The target is the bacterial tRNA(fMet)-specific endonuclease VapC.

Target sequence: MSLDDVLSGVARLGLDTAPIIYFVKAHPRYDAVMTEVFRRIADGTITGVTSVITLTEVLVHPLRQGRRELQLEYRDLLLQSANFEIVPLDVAAAERAADLRARYNVRTPDALQLAAALAAGCDAFLTNDASLKRVTEIKVLVVAELPSR

Starting minibinder sequence: MTLEEEENMSAEYLKPMAIRTKFRIAILEDNRGKGDDAVIEANLREAKEDLETMKKLFIEKEQ

Folding the sequences together gives this model.
Amino acid sequence: MSLDDVLSGVARLGLDTAPIIYFVKAHPRYDAVMTEVFRRIADGTITGVTSVITLTEVLVHPLRQGRRELQLEYRDLLLQSANFEIVPLDVAAAERAADLRARYNVRTPDALQLAAALAAGCDAFLTNDASLKRVTEIKVLVVAELPSR
Amino acid sequence: MTLEEEENMSAEYLKPMAIRTKFRIAILEDNRGKGDDAVIEANLREAKEDLETMKKLFIEKEQ
């Protein structure tokens, strides 16, 4: 099974924070597969989608270090990349996240990321957390389970 | 980075790849004095050369 097979029918891919960090920091195990995901976003085969939760989570470390250059690089990646959308969280997303949390006992940041992906019409949601597969409203893909081709 | 990889990178892909390289440089700089400094400096030189190549390619592909 190839990466193309797993992503068959996925035009809009929701991205949790960890997959984006795996790409940016070239995770020793997952950099190759995340590079292939970002290549498909760059060529327009897939639209990448994440929420403002990702922006919050990636900015904490650069802000603590006073590393304004890294802060700006994350902003450039998330706000200025071709075929990549960052979506806000509104009241409807908050209410859907509450429902997801009540039904599946997922943590609030995860519930908000999932709610944002659903609201943006994502066909799948890519995460490092296999426990999120219990959420059935969207196809949850786990980075560790992706084929490396 | 190989010559084939350089020729096949679009501007849309060069941007995220350059950003990733900048983070690698930052991580390597943060690790100075905490490991094998000869290896760290060799990797840092390579990453900086890759970044300069990507910047050059980005300008070329936007034209």

All structures and binding changes described here are computational predictions, not experimental observations.

Round 1 tries R20F on the starting design, our initial baseline. Binder Arg20, in helix 2, lies against target Phe23 and Val24 and hydrogen-bonds to Thr35. The predicted binding outcome is a large loss. The variant has no reliable placement on the target, possibly because a phenyl ring supplies neither a positive charge nor a hydrogen-bond donor.

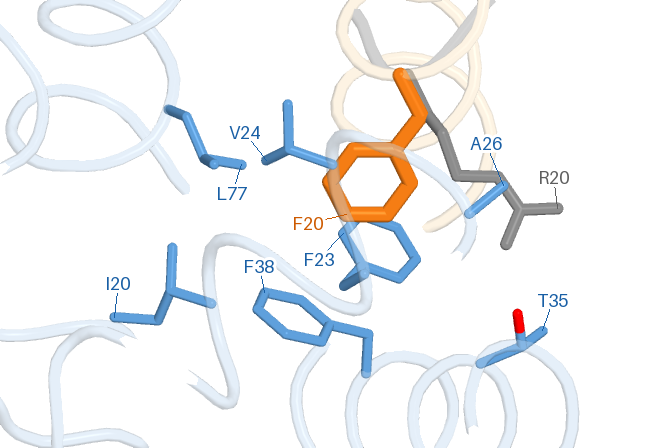
R20F overlaid on the baseline pose, with the old side chain gray, the new one orange and target residues, including Phe23, Val24 and Thr35, blue. Only one of the repeated predictions is pictured each time, with dashes for its possible hydrogen bonds; the description keeps to bonds found in a majority of the models.

Round 2 is F23K. The binder's own Phe23, also in helix 2, nestles among target Val24, Leu70, Glu73 and Tyr74. The prediction is a steep drop in affinity. No convincing complex emerges, and this largely nonpolar patch probably suits a broad ring better than a charged chain.

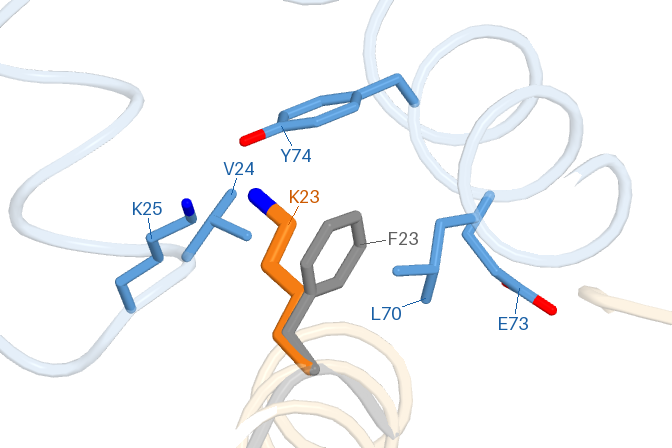
F23K overlaid on the baseline pose, among target Val24, Leu70, Glu73 and Tyr74.

Round 3 tests K15N. Binder Lys15, in helix 2, rests on target Asp76, forms a salt bridge with it and hydrogen-bonds to the backbone of Gln80. Per the model, binding moves sharply downward. The docking becomes uncertain, plausibly because asparagine is neutral and too short to reach both partners.

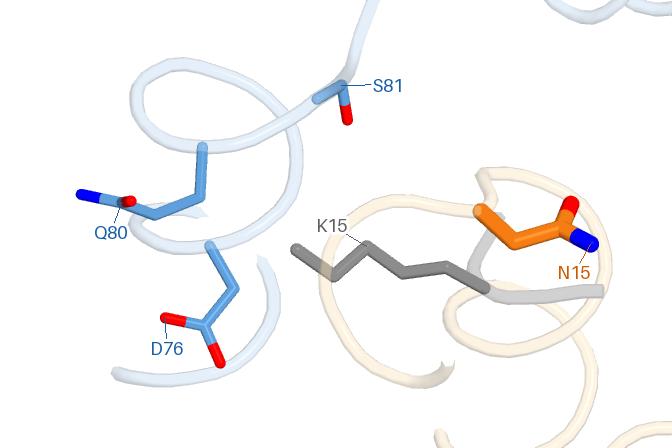
K15N beside target Asp76, Gln80 and Ser81.

Round 4 brings I19A, midway along helix 2, where binder Ile19 touches target Glu73, Asp76 and Leu77. The mutation appears highly detrimental to predicted binding. The model cannot settle on a complex. A lone methyl likely leaves a gap where isoleucine covers the target helix.

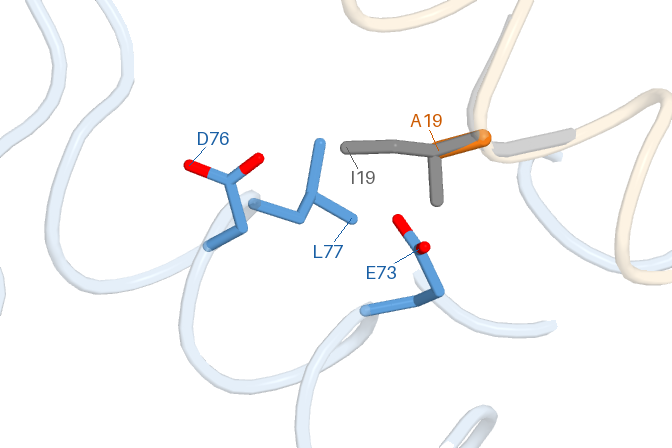
I19A superimposed on the baseline pose, facing target Glu73, Asp76 and Leu77.

Round 5 is Y13R. Binder Tyr13, in helix 2, leans on target Phe38, Arg39 and Ala42. Relative to the baseline, the mutation greatly weakens the modelled association. There is no dependable pose to inspect, but losing the ring and putting a positive charge near target Arg39 could both hurt.

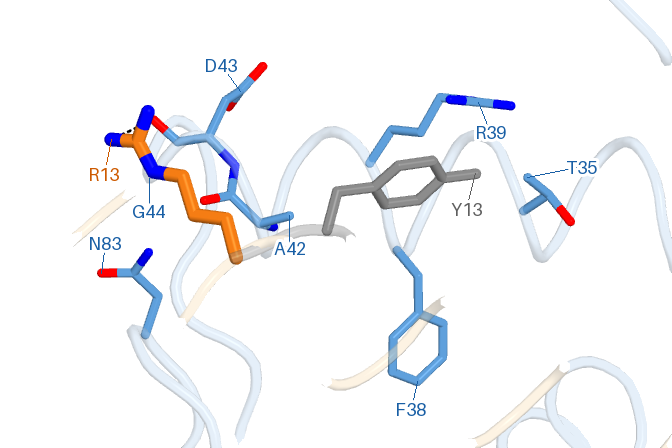
Y13R with target Phe38, Arg39, Ala42 and their neighbours.

Round 6 tries D30T, at the far end of helix 2, where binder Asp30 forms a salt bridge with target Arg67. The modelling suggests much looser binding than the baseline's. The variant finds no clear seat, perhaps because neutral threonine cannot maintain the charge pair.

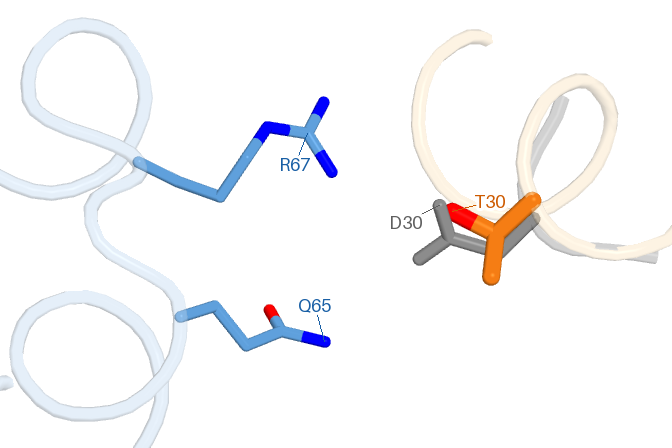
D30T overlaid on the baseline pose, near target Gln65 and Arg67.

Round 7 tests R20V, replacing the binder arginine that reaches target Phe23, Val24 and Thr35. Against the baseline, the computed result is a large loss of binding. No trustworthy arrangement results. Valine is presumably too short and nonpolar for this site, and its branching is also less favorable in a helix.

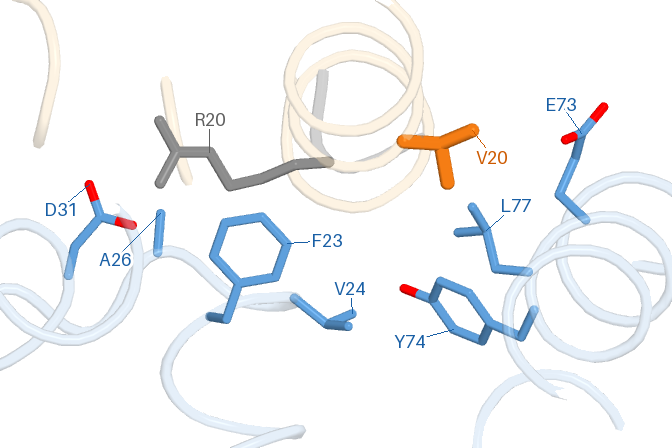
R20V with target residues including Phe23, Val24, Ala26 and Asp31.

Round 8 is R20M, changing the same binder arginine, with its hydrogen bond to target Thr35. Predicted affinity falls a long way, and the binding mode is again unresolved. Methionine is long and flexible, so reach alone seems insufficient without a charged, hydrogen-bonding tip.

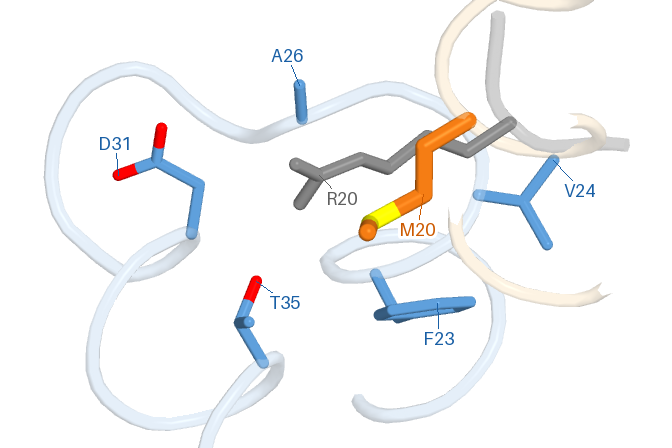
R20M superimposed on the baseline pose, near target Phe23, Val24, Asp31 and Thr35.

Round 9 brings D30Y at the binder aspartate paired with target Arg67. In the model, binding moves far below the baseline, with no well-defined complex. Since a small and a large neutral residue both fare badly, the negative charge is probably what matters.

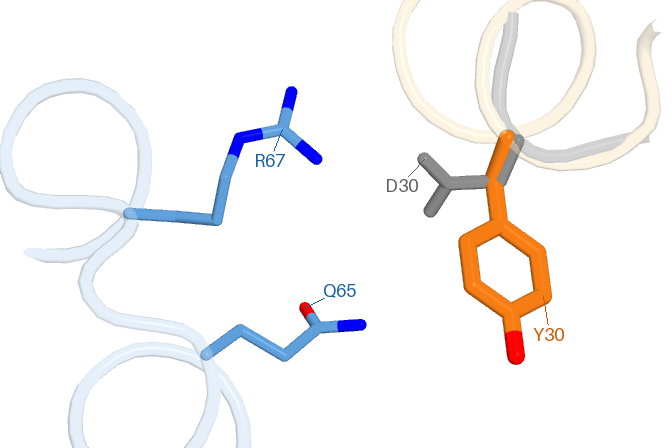
D30Y laid onto the baseline pose, beside target Gln65 and Arg67.

Round 10 tries F23V on the binder ring that contacts target Val24, Leu70, Glu73 and Tyr74. This appears detrimental to predicted binding, though less severely than the earlier mutations. The placement is still uncertain. Valine keeps the position hydrophobic but likely cannot span the patch.

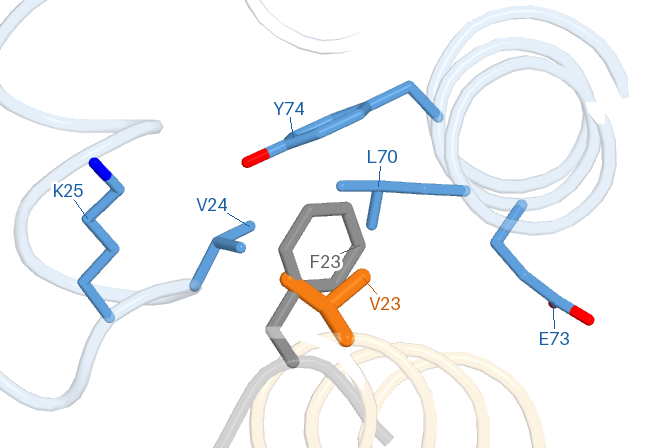
F23V among target Val24, Lys25, Leu70, Glu73 and Tyr74.

Round 11 tests R20K, at the binder arginine contacting target Phe23, Val24 and Thr35. Relative to the baseline, it greatly strengthens the predicted association. Lysine keeps target Phe23 and the Thr35 hydrogen bond, trades Val24 for Ala26 in a target loop, and adds a salt bridge to target Asp31. Elsewhere, binder Tyr13 loses touch with target Phe38. The new charge pair is the likeliest benefit, with lysine's compact tip perhaps fitting where arginine's broader one does not. R20K joins the baseline.

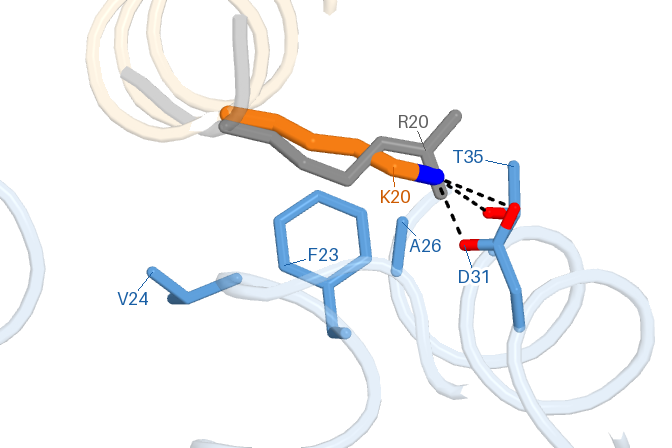
R20K with target Phe23, Val24, Ala26, Asp31 and Thr35.

Round 12 is F23L. In the new baseline, binder Phe23 touches target Lys25 as well as Val24, Leu70, Glu73 and Tyr74. The modelling points to much looser binding and yields no credible pose. With lysine, valine and leucine all falling short, the site seems to need a large, flat aromatic surface.

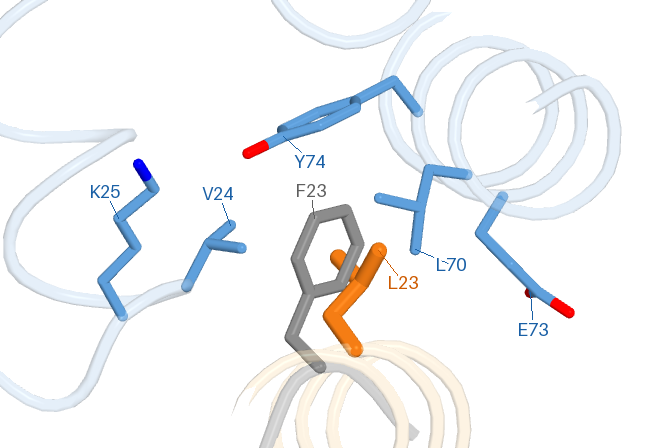
F23L surrounded by target Val24, Lys25, Leu70, Glu73 and Tyr74.

Round 13 tries Y13F. Binder Tyr13 now rests against target Arg39 and Ala42 and hydrogen-bonds to that arginine. The predicted binding outcome is a large gain over the baseline. Phenylalanine gives up the hydrogen bond, stays against both residues and regains target Phe38. Dropping the hydroxyl may let the ring settle more snugly onto this nonpolar surface. Y13F is carried forward alongside R20K.

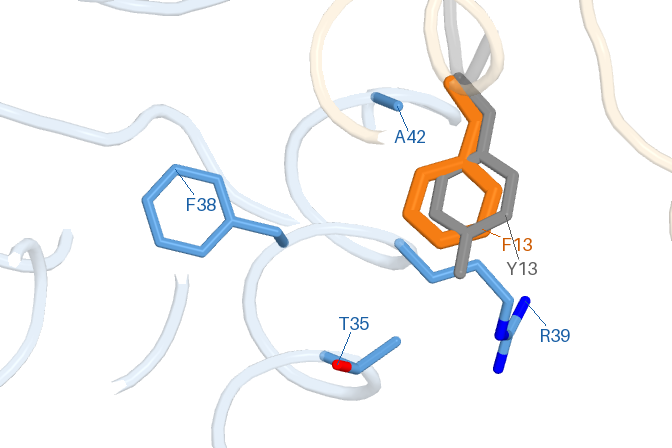
Y13F next to target Thr35, Phe38, Arg39 and Ala42.

Round 14 brings E12F. Binder Glu12, in helix 2, touches target Ala42 and the loop residue Ala82. The prediction is a major loss of affinity. Phenylalanine reaches the same alanines, while binder Lys15 stops packing against target Gln80. The ring gains no new partner and may disturb its neighbour, though these contacts hardly explain so large a drop.

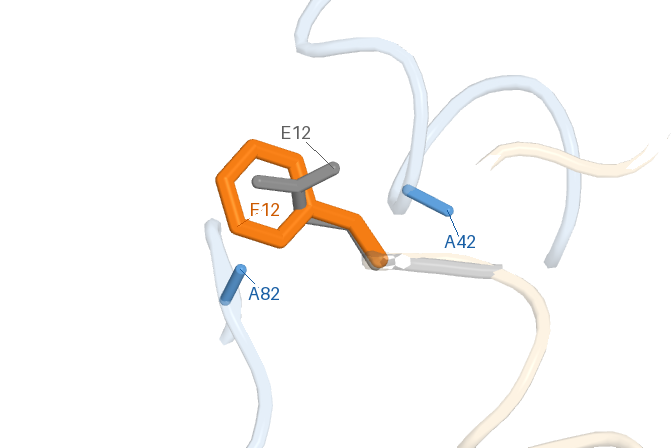
E12F beside target Ala42 and Ala82.

Round 15 tests E6M in helix 1, where binder Glu6 has no persistent contact with the target. Per the model, binding moves upward. Methionine makes no lasting contact either, but binder Lys20 picks up target Val24, and binder Lys15 loses its packing against target Asp76. The effect may be indirect, as the contacts offer no clear explanation. E6M enters the baseline.

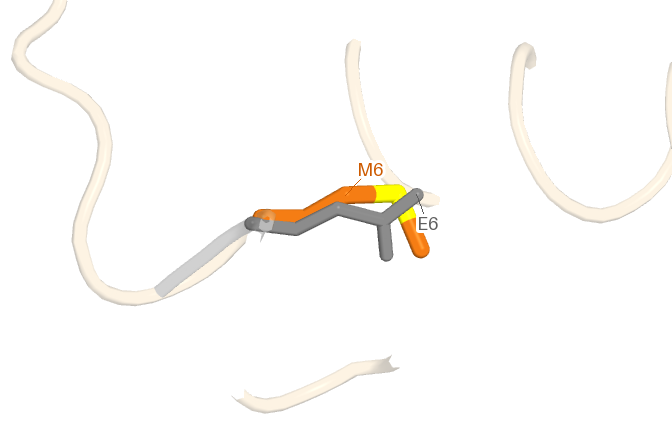
E6M, with no target residue close enough to draw.

Round 16 is F13D, at the binder ring lying on target Phe38, Arg39 and Ala42. It appears very damaging to predicted binding, and the model no longer places the binder reliably. Aspartate could in principle pair with target Arg39, but that apparently cannot replace the ring's packing.

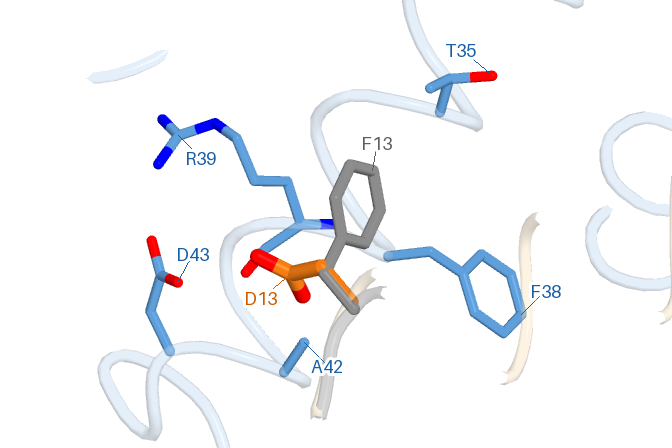
F13D overlaid on the baseline pose, near target Phe38, Arg39, Ala42 and Asp43.

Round 17 tries R45K in helix 3, where binder Arg45 makes no sustained contact with the target. Relative to the baseline, the modelled association is essentially unaltered. Lysine also stays clear of the target, so a swap that preserves charge probably has little to affect. The baseline keeps Arg45.

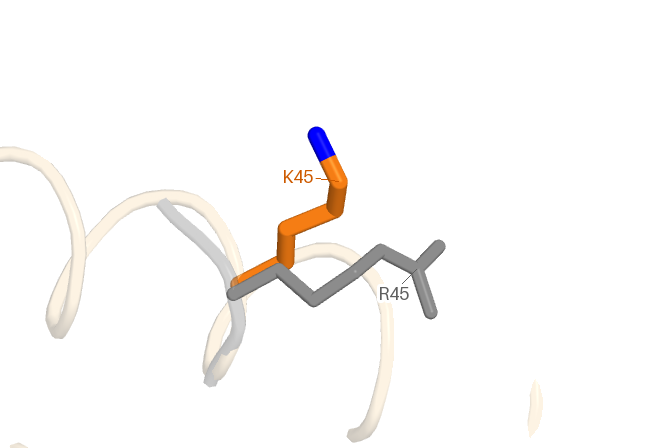
R45K, with no target residue near enough to show.

The best design overall is E6M/Y13F/R20K, which has a confidently modelled interface and is predicted to bind far better than the start.

Final sequence: MTLEEMENMSAEFLKPMAIKTKFRIAILEDNRGKGDDAVIEANLREAKEDLETMKKLFIEKEQ

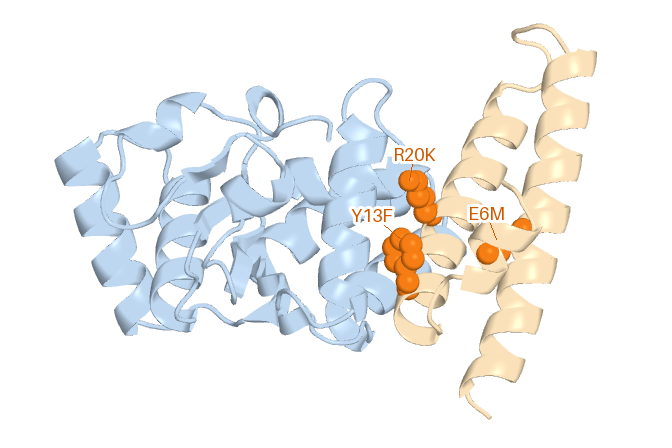
The final complex, with the target pale blue, the binder pale orange and the side chains changed by E6M/Y13F/R20K as orange spheres.

For this face of VapC, the predictions favor a binder helix that combines well-fitted hydrophobic side chains with specific charge pairs. Binder position 13 does best with phenylalanine against target Phe38, Arg39 and Ala42, ahead of tyrosine and either charged residue tried. Binder position 23 also prefers phenylalanine, spanning target Val24, Leu70, Glu73 and Tyr74. Between them, binder position 19 seems to need bulk like isoleucine's against target Leu77 and its neighbours.

The favored charges are binder Lys15 for target Asp76, binder Lys20 for target Asp31 and Thr35, and binder Asp30 for target Arg67. Shape appears to count along with charge, since lysine far outranks arginine at position 20. Binder Pro16, Met17, Lys22, Ala26 and Ile27 also touch the target, but their preferences are untested. Away from the interface, methionine is favored over glutamate at binder position 6 for unclear reasons, while arginine and lysine do about equally well at 45.

On the binder, the predictions argue against neutralizing positions 15, 20 or 30, shrinking 19 or 23, putting a charge in place of the ring at 13 or 23, and replacing Glu12 with a bulky phenylalanine.